The target is 7,8-dihydroneopterin aldolase from the PVC group.

Target sequence: MNERNQPNWLSGSVVRQDLADWIHLRRLEVGCVLGVYPRERKRRRTVWMDVALAVDTRRAAQSDRLEDTLNYEQIESAVIEVAQEGKFHLVEALASAVAEVCLAWTGVRAVRVVVDKPKALTQTASVAVEIYREKGKAAPSGG

Starting minibinder sequence: GPTPQEKEALRKKIKLIIAAIAKVIKKIQKTKKAGASEENKAKVKSLKQQLAPLISLLISLIIKLLQ

Modelled complex:
């Protein structure tokens, strides 16, 4: 009797774990400006990111061709560029921009982004934000 | 259409994506000047492929701004 008493905000997800594979970029190190304090606006700091990309890997697994796989190296490069150019004040804004860039690749159906700001607090090793974003519904295929 | 606050956020995002595209273009030019080796040709091809999703994102942001 557990079928579907979830709140509406949970029912908005369209990505199914059994229908997606995941590619993980783990501990992506980026030197970028992040923060609101004057000293943070003046210099790059080390920021760590984990990016999980919901994709379908079956075609690439069958063909073993680079043309058939998601090019995660290109995605990594684009994420680095956006983080460095953005000079974000908020960890949430950086994470949101990273997610939006990742979703620009056609094969990426959803993305989970963790942005980890080390030494943002005195007694805590880091402050991190985790977000999840899905690509909006596409037009029906075959119209 | 978008609110004034949403328009400002879109303008900042558009500027950001333009800057990211410009950096990729600079990398393409630098790689071409380094020579026409097979490695450099493959790198140029990969960099050009990176532009397509960024340009598509840029276009979608501009369309949202103009609504």
């Amino acid at each position: 009797m557990n079928e579907r008493n979830q709140p509406n905000w949970l029912s908005g997800s369209v990505v199914r774990q059994d229908l997606a594979d995941w590619i993980h970029l783990r501990r992506l190190e980026v030197g970028c400006v992040l923060g609101v304090y004057p000293r943070e606006r003046k210099r790059r700091r080390t920021v760590w990111m984990d990016v999980a990309l919901a994709v379908d890997t079956r075609r690439a697994a069958q063909s073993d061709r680079l043309e058939d796989t998601l090019n995660y190296e290109q995605i990594e490069s684009a994420v680095i560029e956006v983080a460095q150019e953005g000079k974000f004040h908020l960890v949430e804004a950086l994470a949101s921009a990273v997610a939006e860039v990742c979703l620009a690749w056609t094969g990426v159906r959803a993305v989970r982004v963790v942005v980890d700001k080390p030494k943002a607090l005195t007694q805590t090793a880091s402050v991190a934000v985790e977000i999840y974003r899905e690509k909006g519904k596409a037009a029906p295929s075959g119209g | 259409g978008p609110t004034p606050q949403e328009k400002e956020a879109l303008r900042k995002k558009i500027k950001l994506i333009i800057a990211a595209i410009a950096k990729v273009i600079k990398k393409i030019q630098k790689t071409k000047k380094a020579g026409a080796s097979e490695e450099n040709k493959a790198k140029v091809k990969s960099l050009k492929q990176q532009l397509a999703p960024l340009i598509s994102l840029l276009i979608s942001l501009i369309i949202k701004l103009l609504q």

All structures and effects on binding below were computed predictions, not measurements.

## Mutant 1: E39A

Glu39, on the binder's second helix, had no stable contact with the target. Relative to the starting design, the first parent, E39A made a roughly equivalent binder in the prediction. Ala39 made no steady contact either, which probably explains the indifference, and the mutation was not kept.

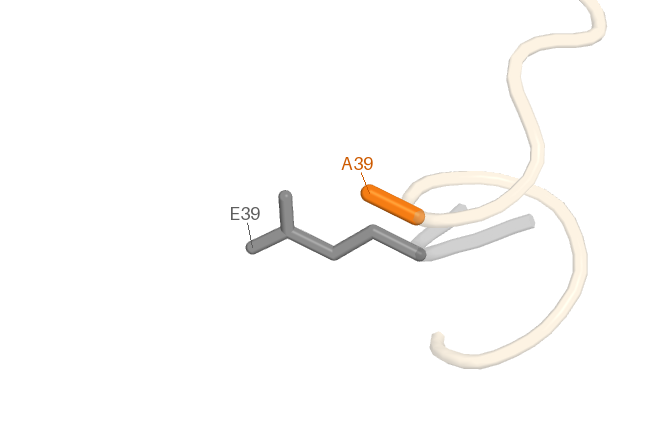
E39A, with the old side chain in gray and the new one in orange; target residues are blue in the close-ups, but none is near enough to appear here. Throughout, dashed lines are the polar contacts of just the one model drawn; the text counts only contacts that most of the models share.

## Mutant 2: A19Y

Ala19, on the binder's first helix, rested against target Glu85. Compared with the parent, A19Y seemed to disfavor complex formation in the model. The mutant could not be placed reliably on the target, so there were no new contacts to interpret. One guess is that a ring was too bulky for a spot where a methyl group already reached the target.

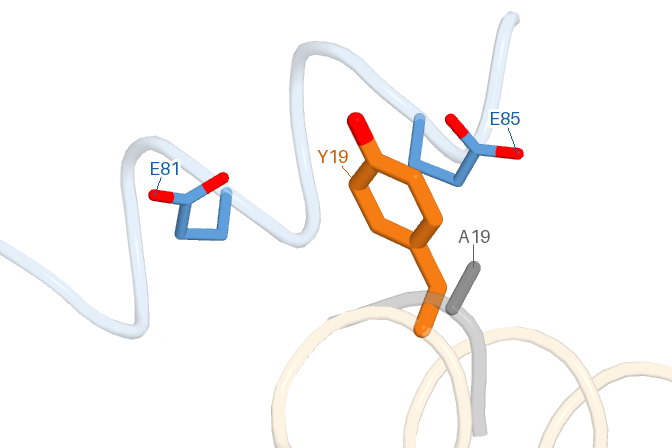
A19Y beside target Glu81 and Glu85.

## Mutant 3: P53Q

Pro53, in binder helix 2, sat against target Ala104 and Trp105. The P53Q variant was expected to bind more weakly than the parent. It gave no trustworthy bound structure, but the compact, nonpolar proline ring plausibly suited that hydrophobic patch better than a flexible amide did.

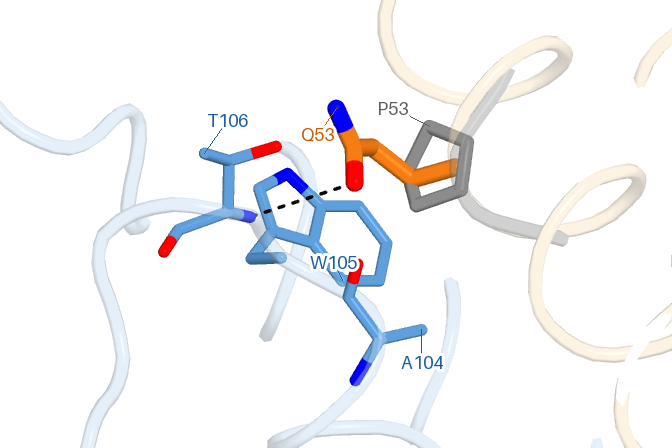
P53Q with target Ala104, Trp105 and Thr106.

## Mutant 4: Q50M

Gln50, on binder helix 2, touched target Gln74 and Trp105 and hydrogen-bonded to Ser77. For Q50M, the computed result was a large gain in binding over the parent.

Met50 gave up the hydrogen bond but lay against all three residues and also reached target Ala78. Elsewhere, binder Leu16 picked up target Phe88. Methionine is about as long as glutamine and much cheaper to remove from water, so nonpolar packing was probably worth more here than the polar bond. Q50M was carried forward.

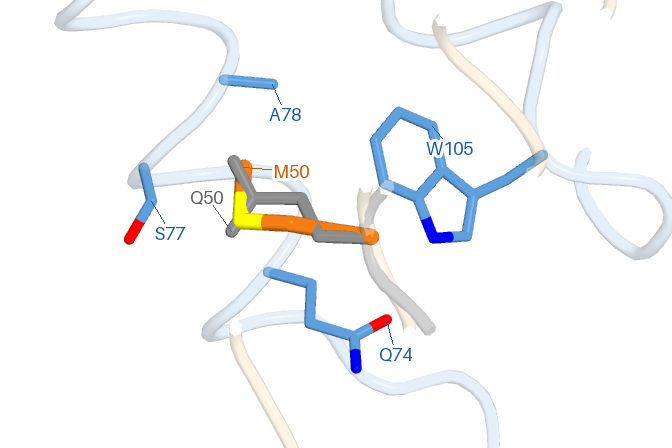
Q50M among target Gln74, Ser77, Ala78 and Trp105.

## Mutant 5: L16K and L57Y

In the parent, Leu16 on helix 1 contacted target Val82, Glu85 and Phe88, while Leu57 on helix 2 contacted target Val101. Carrying L16K and L57Y, the binder was predicted to bind far worse.

Lys16 kept Phe88 but left Val82 and Glu85, hydrogen-bonding instead to the backbone of target Gly86. Tyr57 kept Val101 and hydrogen-bonded to target Glu100, while binder Ser46 lost a hydrogen bond to target Gln74. The new polar bonds apparently did not repay the lost packing, though the damage could not be divided between the two mutations.

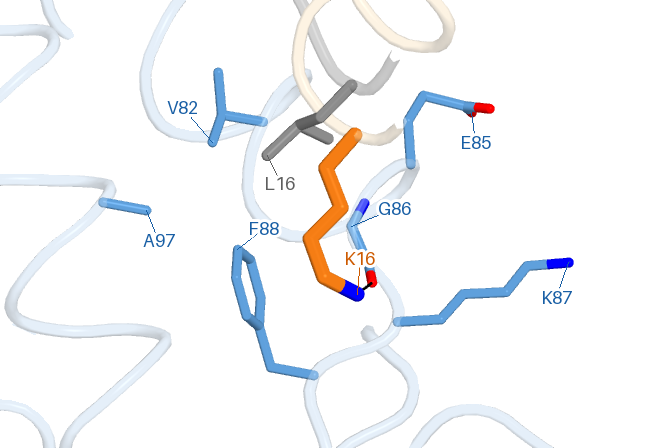
L16K and nearby target residues, including Val82, Glu85, Gly86 and Phe88.

## Mutant 6: K64R

Lys64, near the end of binder helix 2, had no persistent partner on the target. K64R made the modelled binder about equivalent to the parent. Arg64 formed a salt bridge with target Glu100, and binder Leu54 came against target Trp105. An ion pair at the edge of an interface competes with water, which may be why it added so little. The parent kept Lys64.

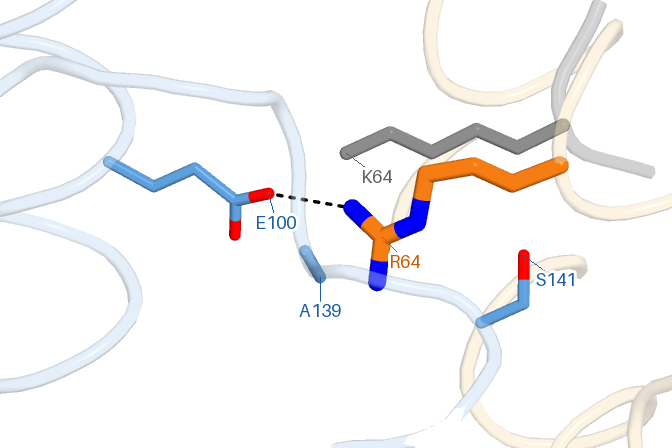
K64R with target Glu100, Ala139 and Ser141.

## Mutant 7: L16R

This mutant changed only binder Leu16, which lay against target Val82, Glu85 and Phe88. In the prediction, L16R appeared to disfavor the complex relative to the parent. Arg16 touched target Gly86 and Phe88 and, like lysine, let go of Val82 and Glu85. The shared pattern suggests that this position needs a hydrophobic side chain, despite the acidic residue nearby.

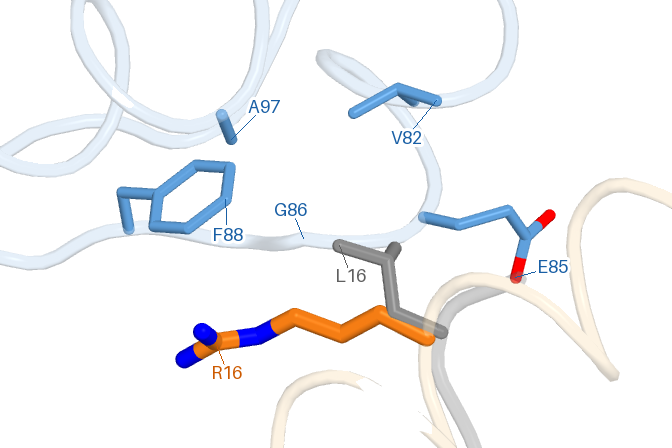
L16R near target Val82, Glu85, Gly86 and Phe88.

## Mutant 8: K23Y

Lys23, on binder helix 1, ran along target Glu81 and Glu85 and formed a salt bridge with the latter. Much weaker binding than the parent's was predicted for K23Y. No dependable arrangement of the complex emerged. Losing a positive charge beside two carboxylates is a likely cause, although the ring's bulk could also have mattered.

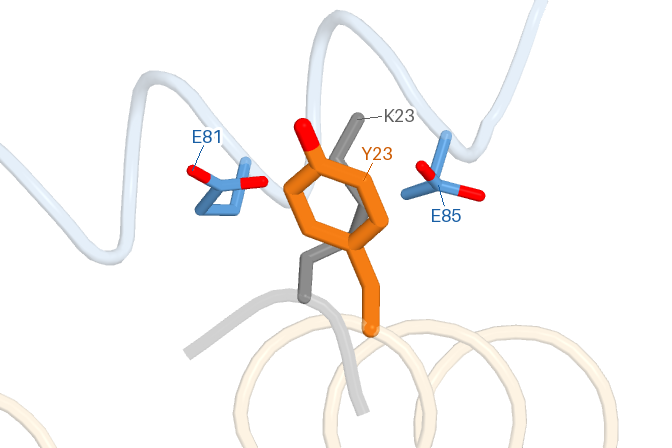
K23Y next to target Glu81 and Glu85.

## Mutant 9: K13R

Lys13, on binder helix 1, leaned on target Glu100 and formed a salt bridge with it. For K13R, the calculation returned a gain in binding over the parent.

Arg13 made the same kinds of contact with the same glutamate, so the contacts alone did not explain the gain. The broad guanidinium group may simply have met the carboxylate with better geometry. K13R joined Q50M in the parent.

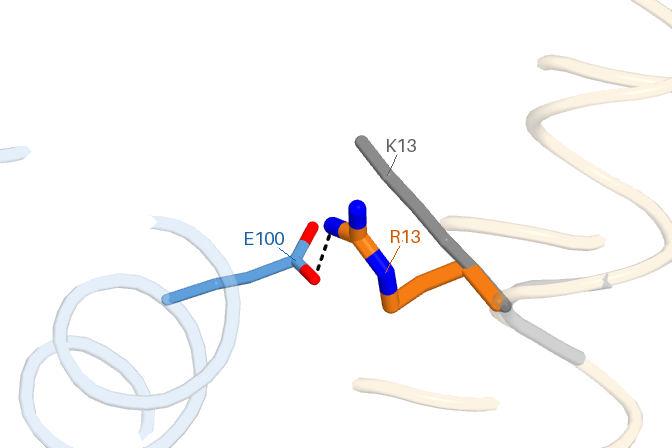
K13R with target Glu100.

## Mutant 10: P53L

Binder Pro53, still seated on target Ala104 and Trp105, was replaced here by a larger aliphatic residue. With P53L, the binder was expected to bind much worse than the parent.

Leu53 held on to Trp105 but lost Ala104, and binder Lys23 ended up near the similarly charged target Arg44. Since glutamine had also fared poorly, proline's shape or its effect on the helix probably mattered more than hydrophobicity alone.

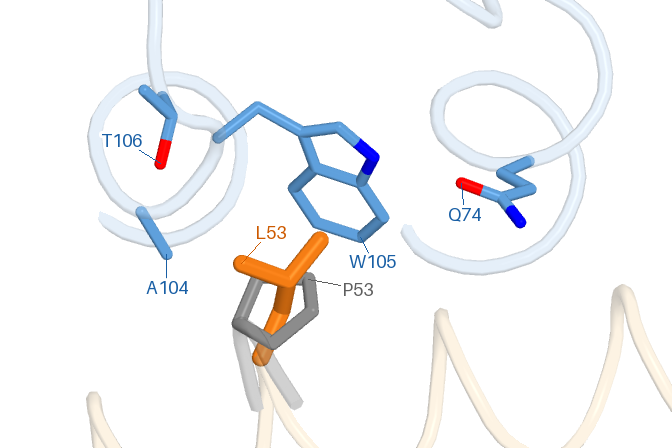
P53L with target Gln74, Ala104, Trp105 and Thr106.

## Mutant 11: A20V and L61Y

Ala20 on binder helix 1 only grazed target Glu81, and Leu61 on helix 2 hardly reached target Glu100. Together, A20V and L61Y made a better predicted binder than the parent.

Val20 nestled against target Glu81, Val82 and Glu85, while Tyr61 lay against Glu100 and hydrogen-bonded to it. Binder Arg13 and Leu57 lost their packing against Glu100, though the Arg13 salt bridge survived. Both larger side chains seem to have filled space at marginal contacts, but neither was tested alone, so the credit belongs to the pair. Both were carried forward.

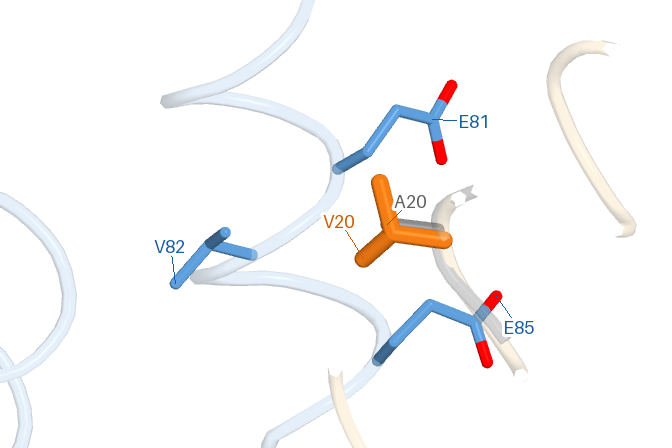
A20V with target Glu81, Val82 and Glu85.

## Mutant 12: K27Y and P53F

Lys27 on binder helix 1 formed a salt bridge with target Glu81, and binder Pro53 covered target Ala104 and Trp105. As modelled, K27Y with P53F seemed to strongly disfavor complex formation relative to the parent.

Tyr27 replaced the salt bridge with packing and a hydrogen bond, and binder Lys23 took up the ion pair with Glu81. Phe53 retained only Trp105, as leucine had. Binder Leu16 and Leu54 also came away from target Phe88 and Trp105, respectively. The earlier proline mutants make P53F the likelier culprit, without clearing K27Y.

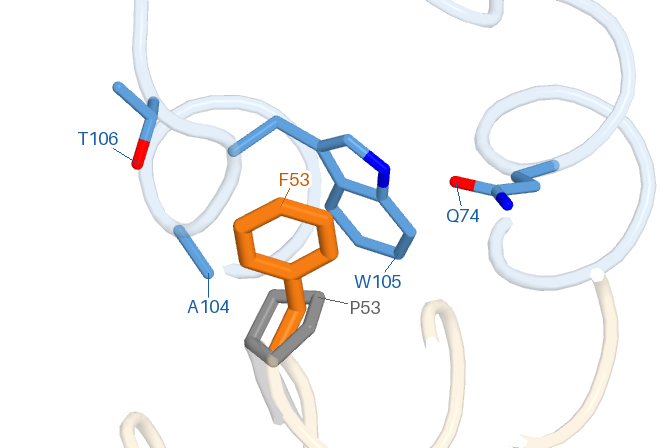
P53F alongside target Gln74, Ala104, Trp105 and Thr106.

## Mutant 13: R13V

In this parent, Arg13 touched target Ala97 and paired with target Glu100. The R13V variant was predicted to show weaker binding. Val13 had no lasting contact with the target, and binder Tyr61 lost its hold on Glu100 as well. Valine presumably lacked both the reach and the charge for this site, and arginine may also have helped position Glu100 for the tyrosine.

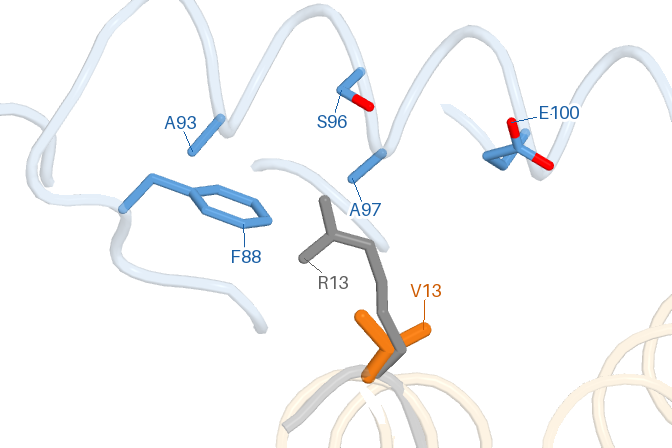
R13V with target Phe88, Ala93, Ser96, Ala97 and Glu100.

## Mutant 14: M50I and Y61N

Binder Met50 spanned target Gln74, Ser77, Ala78 and Trp105, and binder Tyr61 both touched and hydrogen-bonded to target Glu100. For M50I with Y61N, computed binding showed a loss relative to the parent.

Ile50 reached only Gln74 and Trp105, and Asn61 kept the hydrogen bond without the packing. Binder Leu16 also lost target Val82, and binder Leu54 lost Trp105. Both shorter side chains probably filled their sites less well, but their separate costs remained unknown.

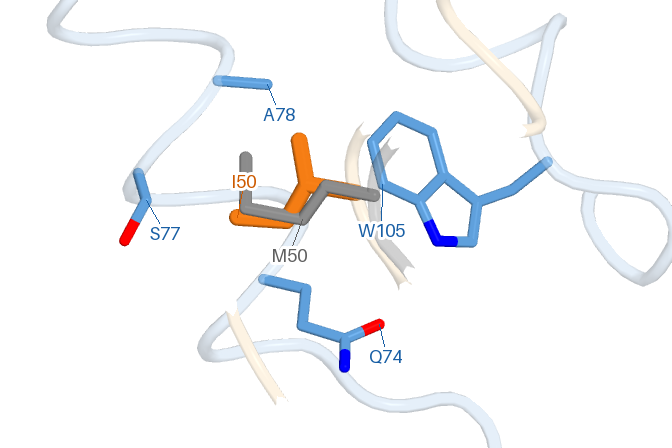
M50I among target Gln74, Ser77, Ala78 and Trp105.

## Mutant 15: Q5E and Q49E

Gln5, early in binder helix 1, made no regular target contact, whereas Gln49 on helix 2 hydrogen-bonded to target Gln74. Carrying Q5E and Q49E, the binder was predicted to bind much like the parent. Glu5 remained unengaged, and Glu49 preserved the bond to Gln74, probably because either an amide or a carboxylate can accept it. Neither mutation was kept.

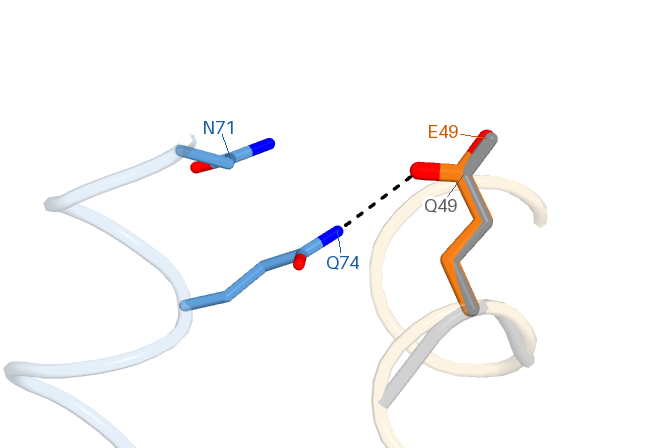
Q49E with target Asn71 and Gln74.

## Mutant 16: L54Y and Y61E

On binder helix 2, Leu54 rested on target Trp105 and Tyr61 engaged target Glu100. Relative to the parent, L54Y and Y61E made a far poorer binder in the prediction.

Tyr54 contacted target Ala78 and Val101 instead of Trp105, and Glu61 put a negative charge next to Glu100. Binder Met50, Leu57 and Ala19 lost their contacts with target Trp105, Ala104 and Glu85, respectively. Charge repulsion and disturbed packing were both plausible causes, and this mutant could not separate them.

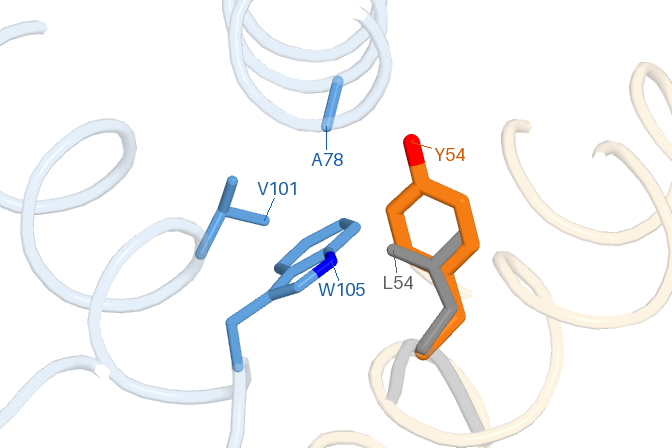
L54Y with target Ala78, Val101 and Trp105.

## What the predictions favored

The best design carried K13R, A20V, Q50M and L61Y, and was predicted to bind far better than the start, with a confidently modelled interface.

Final sequence: GPTPQEKEALRKRIKLIIAVIAKVIKKIQKTKKAGASEENKAKVKSLKQMLAPLISLLISYIIKLLQ

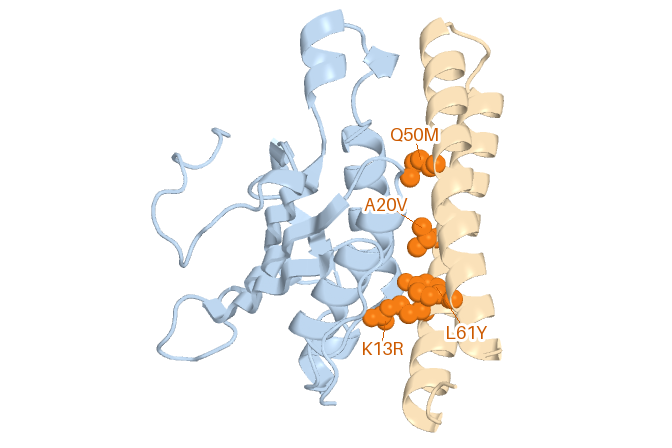
The final complex, with the target in pale blue, the binder in pale orange and the side chains that differ from the start as orange spheres.

The predictions favored a closely fitted nonpolar center. That meant a long, unbranched Met50 reaching target Ala78 and Trp105, which gave the largest gain, a compact Pro53 on target Ala104 and Trp105, and Leu16 on target Val82 and Phe88. Binder Leu54 and Leu57 completed the patch over target Trp105, Val101 and Ala104, while the small Ala19 and Val20 fitted against target Glu85.

Around that center, the target's glutamates favored long cationic partners on the binder: Arg13 for Glu100, Lys23 for Glu85 and, less certainly, Lys27 for Glu81. Binder Tyr61 added packing and a hydrogen bond at Glu100, although its gain was seen only together with Val20. Binder Ser46 and Gln49 supplied hydrogen bonds to target Gln74.

On the binder, the predictions argued against replacing Pro53, putting a positive charge at 16, placing tyrosine at 19 or 23, or using a short nonpolar residue at 13. Double mutants also cast suspicion on shortening Met50, enlarging Leu54 and placing an acid at 61. A new hydrogen bond or salt bridge did not ensure better predicted binding, particularly when nonpolar packing was lost along the way.